Nanobody design against an Endozoicomonas HPt domain-containing protein

The target was an HPt domain-containing protein from Endozoicomonas, possibly a single domain of it: MLDLTNLQQITDGNRAMLNSLLSEFVRTTDSDLKDLANAVSSQQKDLITRLSHRIKGAASIVGASELAELTGELETKGKQAHPDDSSELLNKIIDCYNDVSKEIDLYK

The starting nanobody, numbered sequentially along its chain, was: QVQLQESGGGLVQAGGSLRLSCATSTHLSDIGSIAWFRQAPGKEREFVAVLLLKIDFTDYANSVKNRFTISRDNAKNTVYLQMNSLKPEDTAVYYCAASNRSFWSDDSSKYANWGQGTQVTVSS

Here is the predicted structure of the unmutated complex.
Amino acid sequence: MLDLTNLQQITDGNRAMLNSLLSEFVRTTDSDLKDLANAVSSQQKDLITRLSHRIKGAASIVGASELAELTGELETKGKQAHPDDSSELLNKIIDCYNDVSKEIDLYK
Amino acid sequence: QVQLQESGGGLVQAGGSLRLSCATSTHLSDIGSIAWFRQAPGKEREFVAVLLLKIDFTDYANSVKNRFTISRDNAKNTVYLQMNSLKPEDTAVYYCAASNRSFWSDDSSKYANWGQGTQVTVSS
């Protein structure tokens, strides 16, 4: 579920600016998730932490609260000395992002 | 419902190569993920490779890593499985499967749409 209230306030109701920010979110998050998936597969803890944090921040701004929560969980795992089960959480993140991306496409 | 059609199977000697094709009835942009599975006689269907189309991420079963490559051609609505350095144990019916959700899964039950399969036979 996508809650656009924050973006609508930030853009002061400007629909073109809102659509531009949503398009930028999708473009950067597509790339960041590919990098995150590779980092999880390679068990690169620093990259997992940084990419999860970045996606969490972007998700919070666009109002994708579930995506922000899931990426926050993965960020926490990346800080652990021996992170386990990251691939299952990554799969939930990717599935959630797919839903968010589809909602954005329908909105625009 | 997306329809899938595999092709490119056949008989090949060990060490040889084949390229399988999975033609889809819809644009690849309408599909979340496509995976390849295979089933040898008397065995359960096993995961081979997956492509997450939204983010262009690929992953492979350990038994085929560095020998098989999954790829796509958006203009032809086709996903490929390039199989190199084939071994007799690669002999199986190969299936492509699709899900409308973009997720990474080696669980065949997660894929709603399946092709009919194409036979690959590798002789020693």

Every structure and binding outcome described here was predicted by computation, not measured.

Variant 1 combined S102G and F103Y in CDR3 and was predicted to strengthen binding greatly. The binder's S102 had rested on target N98, whereas glycine only skimmed that stretch of helix. Y103 settled against target N91, which F103 had just grazed, and in CDR2, I55 traded target K34 for Y97. Losing a side chain may have let CDR3 fit more closely, but neither mutation was tested alone. This variant became the parent.

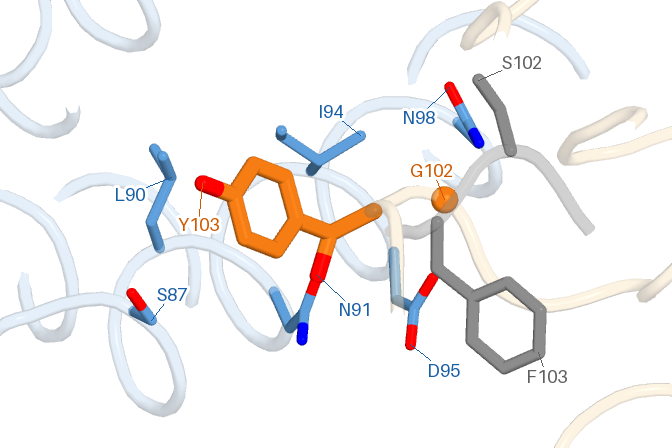
S102G and F103Y near target N91, I94, D95 and N98, with old side chains in gray, new ones in orange and target residues in blue. Dashes in these pictures mark polar contacts in a single prediction; a bond that most other predictions lack is treated as absent in the text.

Variant 2, with I55Q and F57Y in CDR2, was far less likely to bind, by the model. In the parent, I55 lay in a hydrophobic patch formed by target L33, I94 and Y97, and F57 covered target A37 and N38. A polar glutamine would plausibly suit that patch poorly, but the variant could not be placed reliably, so its contacts were unknown. The parent was kept.

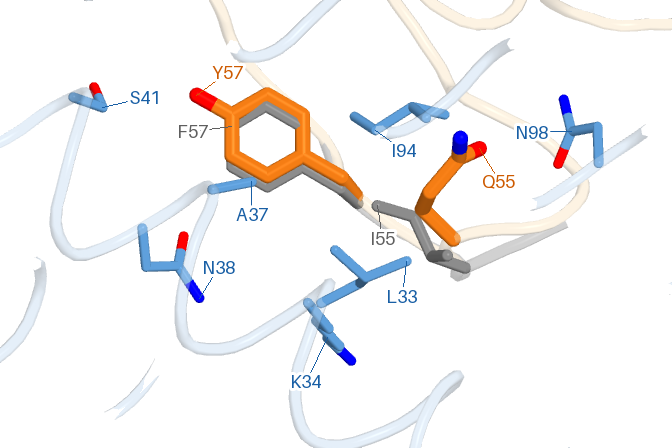
I55Q and F57Y laid onto the parent's pose, near target L33, A37, N38 and I94.

Variant 3 paired F57Y with G102R and was expected to be a much weaker binder than the parent. Again no dependable pose emerged. The binder's G102 sat beside target N91, I94, D95 and N98, where a long arginine may not have fitted, although the two mutations could not be separated. Neither was retained.

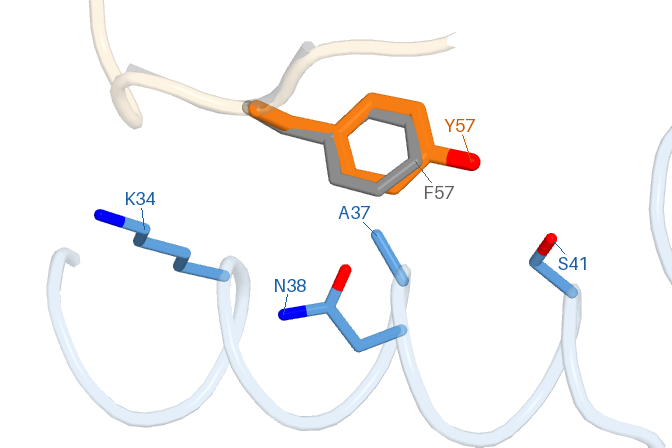
F57Y beside target K34, A37, N38 and S41.

In variant 4, K54R and Y103E were predicted to weaken binding, and the parent stayed. The binder's K54, in CDR2, had formed a salt bridge with target D30, lain along Y97 and N98, and hydrogen-bonded to target S101. Arginine kept the D30 and Y97 contacts but lost the others, so positive charge alone did not reproduce lysine's fit. E103 also gave up most of the tyrosine's contact with target N91.

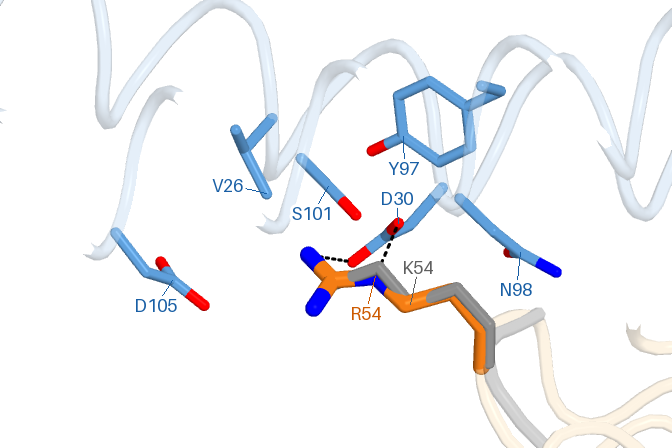
K54R among target D30, Y97, N98 and S101.

K54F and Y103F made variant 5 much less likely to bind, by the model. The nanobody adopted a different pose, with its F54 against target H53, G57, A58 and I61 and its F103 making no consistent contact. Phenylalanine can supply neither lysine's salt bridge nor its hydrogen bond, which may explain why the original site was abandoned. The variant was dropped.

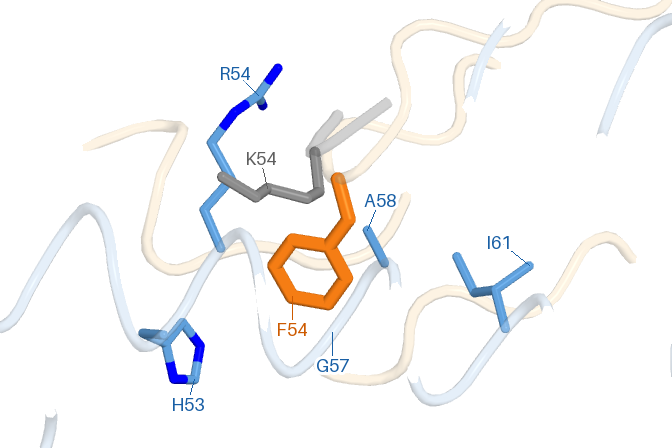
K54F near target H53, G57, A58 and I61, with the parent laid onto the new pose.

Variant 6 carried F57K and G102S and was predicted to weaken binding sharply, leaving the parent in place. Its position on the target was too uncertain to read contacts from. Lysine removed the ring covering target A37 and N38 and could have brought a positive charge near target K34, while serine undid one mutation of variant 1. Either might have been responsible.

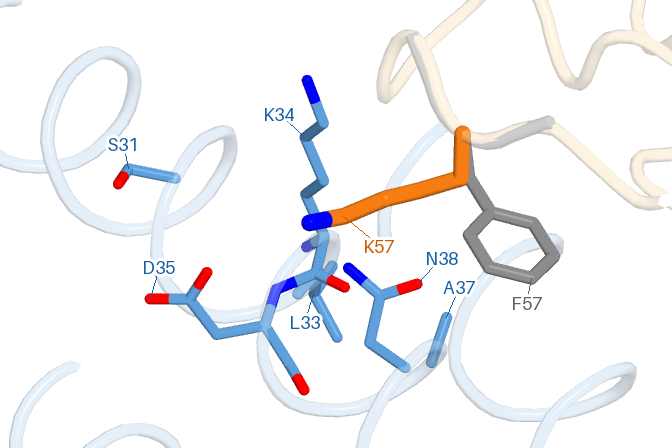
F57K laid onto the parent's pose, near target K34, A37 and N38.

Variant 7, with S29A and F57V, was expected to be a far weaker binder and was set aside. Binder position 29, in CDR1, had no lasting target contact with either side chain. V57 touched target K34 and A37 but no longer reached N38, and the binder's I55 lost target Y97. This suggested that a small hydrophobic residue could not replace the ring, though an indirect effect of S29A remained possible.

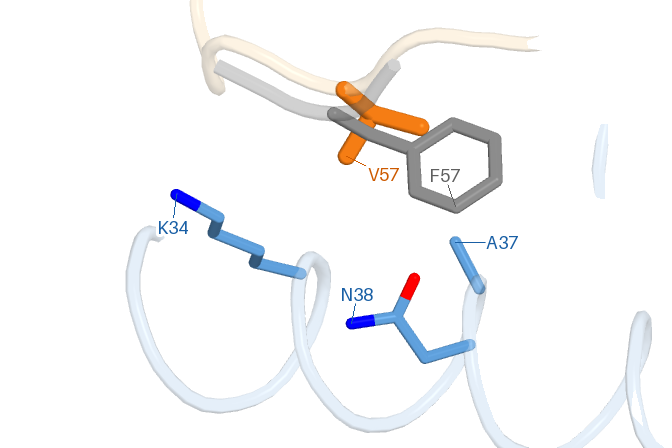
F57V beside target K34, A37 and N38.

With D59H and R101Q, variant 8 was much less likely to bind, by the model, and was not taken further. In the parent, D59 in CDR2 only brushed target S41, while R101 in CDR3 formed a salt bridge with target D95. Removing that charge pair seemed the more obvious cost, but there was no trustworthy pose to check this against.

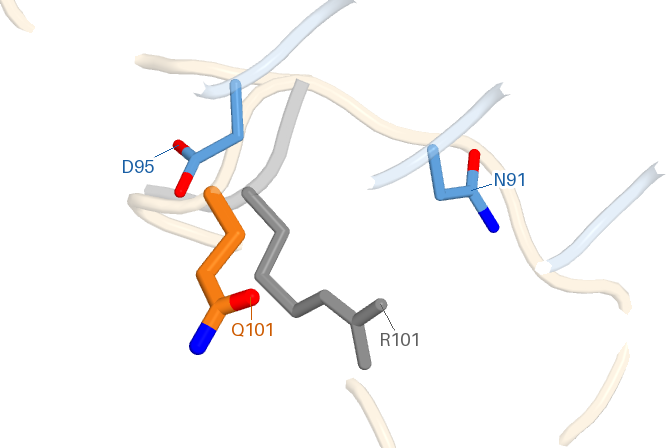
R101Q near target N91 and D95.

Variant 9 joined G32T to F57Y and was predicted to strengthen binding. In CDR1, threonine made a hydrogen bond to target N98, where glycine had offered no stable contact. Y57 covered target A37 and N38 as phenylalanine had. The binder's I55 exchanged target I94 for D30, and its D56 lost a backbone hydrogen bond with target K34. The new bond to N98 was a plausible source of the gain, though not an isolated one. Tyrosine's fit here also shifted suspicion in variants 2 and 3 toward I55Q and G102R. Variant 9 became the parent.

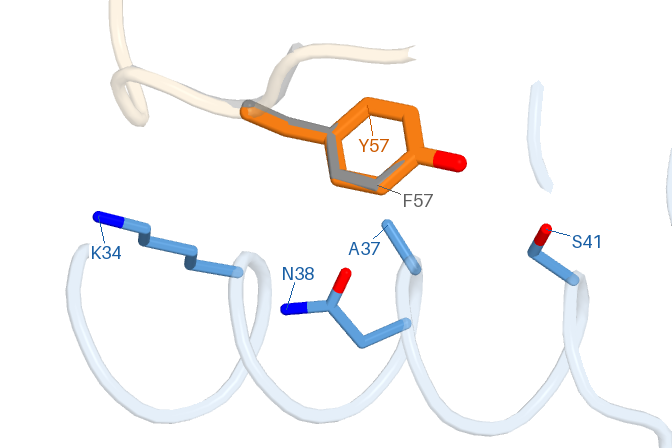
F57Y near target K34, A37, N38 and S41.

Variant 10, carrying T32G and G102A, was expected to be a much weaker binder. Reverting binder position 32 removed the hydrogen bond to target N98. A102 kept glycine's backbone hydrogen bond to target D95 and added contact with I94, but its neighbors shifted: the backbone bond to target N91 passed from Y103 to W104, and K54 lost target N98. Even a methyl group may have disturbed the loop, although its effect was confounded with the loss of threonine. The parent was retained.

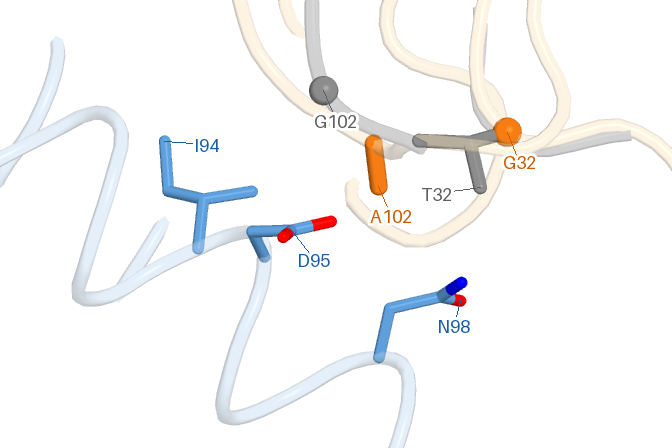
G102A and T32G near target I94, D95 and N98, with the parent laid onto the new pose.

In variant 11, K54L and D59Q were predicted to weaken binding substantially, and both were discarded. L54 still lay along target Y97 and N98 but lost the salt bridge to D30 and the hydrogen bond to target S101. Q59, like the aspartate, was only marginally in touch with target S41. New contacts from the binder's I55 and Y57 to target K34 and N38 evidently did not compensate. As with variant 5, the result suggested that lysine's charged tip mattered.

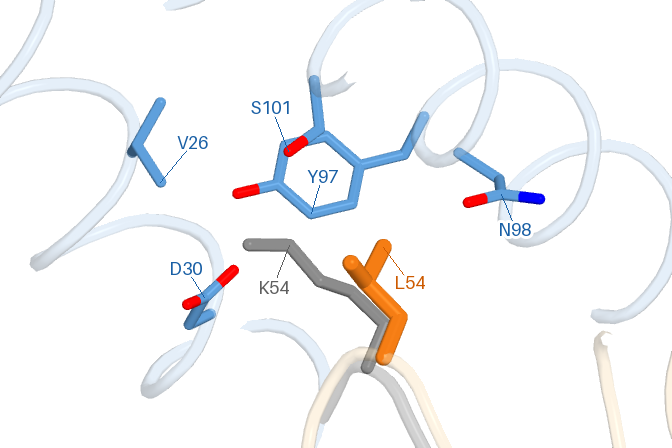
K54L among target D30, Y97, N98 and S101.

Variant 12 introduced I55P and D56I and was far less likely to bind, by the model, so the parent stood. No reliable complex was obtained. The parent's I55 contacted target D30, L33 and Y97, and its D56 lay lightly against target K34. Proline would shorten the hydrophobic side chain and constrain the backbone, while isoleucine would remove a negative charge near that lysine.

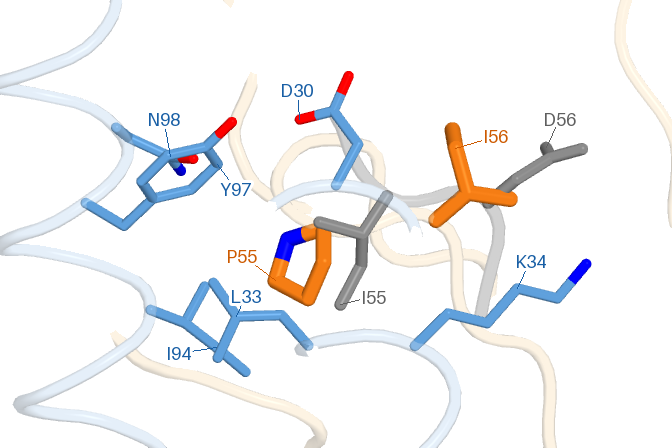
I55P and D56I laid onto the parent's pose, near target D30, L33, K34 and Y97.

L52V and W104Y, in variant 13, were expected to give a stronger binder. In CDR2, V52 kept leucine's contact with target I94, and in CDR3, Y104 grazed target N91 much as tryptophan had. The binder's I55 moved off target D30 and regained I94. Smaller side chains may have let it settle into the hydrophobic patch, but the contacts at the mutated positions did not explain the gain. This variant became the parent.

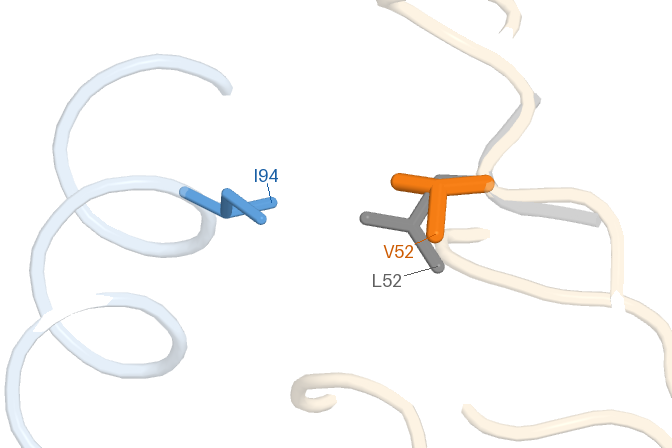
L52V next to target I94.

Variant 14, with I55V and Y103M, was predicted to weaken binding greatly and could not be positioned with any certainty. In the parent, I55 reached target L33, I94 and Y97, while Y103 lay over target L90 and I94 and made a backbone hydrogen bond with N91. Both replacements were hydrophobic, so reach and shape probably mattered as well as hydrophobicity. Neither was carried forward.

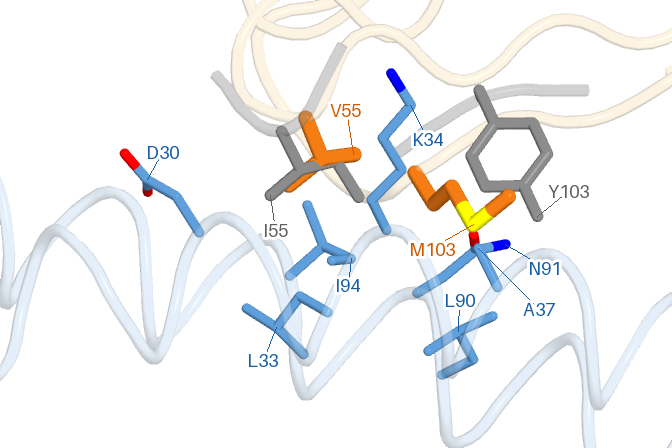
I55V and Y103M near target L33, L90, N91 and I94.

Variant 15 combined D56W with Y104Q and was less likely to bind, by the model. Old and new side chains alike made only glancing contact, binder position 56 with target K34 and position 104 with target N91. The contacts therefore offered no explanation, and the parent was unchanged.

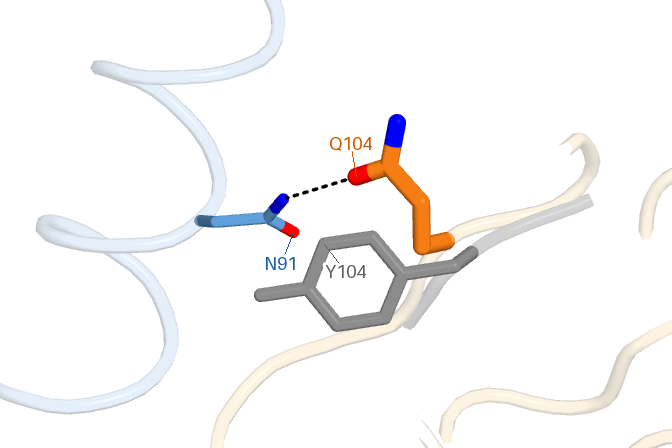
Y104Q near target N91.

In variant 16, S29G and Y103D were expected to yield a far weaker binder. Binder position 29 skimmed target K102 before and after. D103 lost the tyrosine's contacts with target L90 and I94 and its backbone hydrogen bond to N91. The binder's Y104 moved onto those residues, while its V52 lost I94. A short, charged side chain probably suited this largely hydrophobic surface poorly, in line with variant 4. The mutations were not kept.

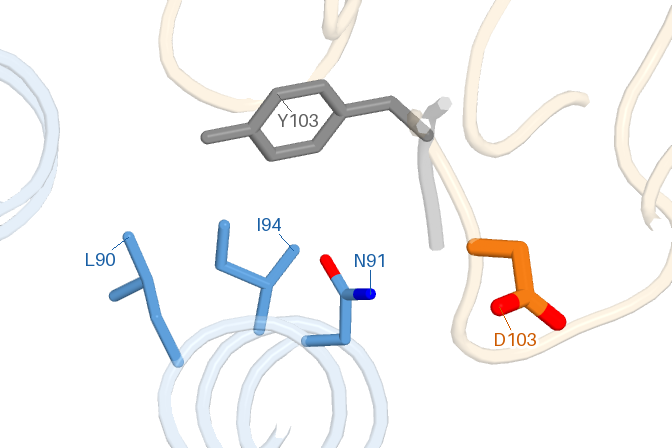
Y103D near target L90, N91 and I94.

The best design overall was variant 13, which carried G32T, L52V, F57Y, S102G, F103Y and W104Y. It had a confidently modelled interface and was predicted to bind far more strongly than the starting nanobody. Its sequence was: QVQLQESGGGLVQAGGSLRLSCATSTHLSDITSIAWFRQAPGKEREFVAVLVLKIDYTDYANSVKNRFTISRDNAKNTVYLQMNSLKPEDTAVYYCAASNRGYYSDDSSKYANWGQGTQVTVSS

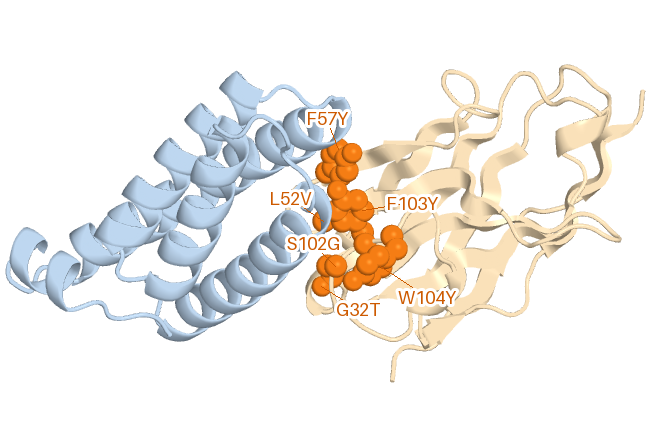
The whole final complex, with the target in pale blue, the binder in pale orange and side chains that differ from the start as orange spheres.

Because mutations came in pairs, the preference at each position was an inference. The predictions favored a binder that covered the target's hydrophobic helical surface and met the polar residues around it. In CDR2, that meant lysine at 54 for target D30 and S101, isoleucine at 55 for target L33, I94 and Y97, valine at 52 against target I94, and an aromatic ring at 57 over target A37 and N38. In CDR1, threonine at 32 supplied a hydrogen bond to target N98. In CDR3, they favored arginine at 101 beside target D95, although the final model showed contact without the earlier salt bridge, glycine at 102 with its backbone bonded to D95, and tyrosine at 103 across target L90, N91 and I94.

The predictions argued against replacing the binder's K54, even with arginine, and against a polar, shorter or rigid residue at 55. They also disfavored losing the ring at 57, adding a side chain at 102, and putting an acidic or other nonaromatic residue at 103.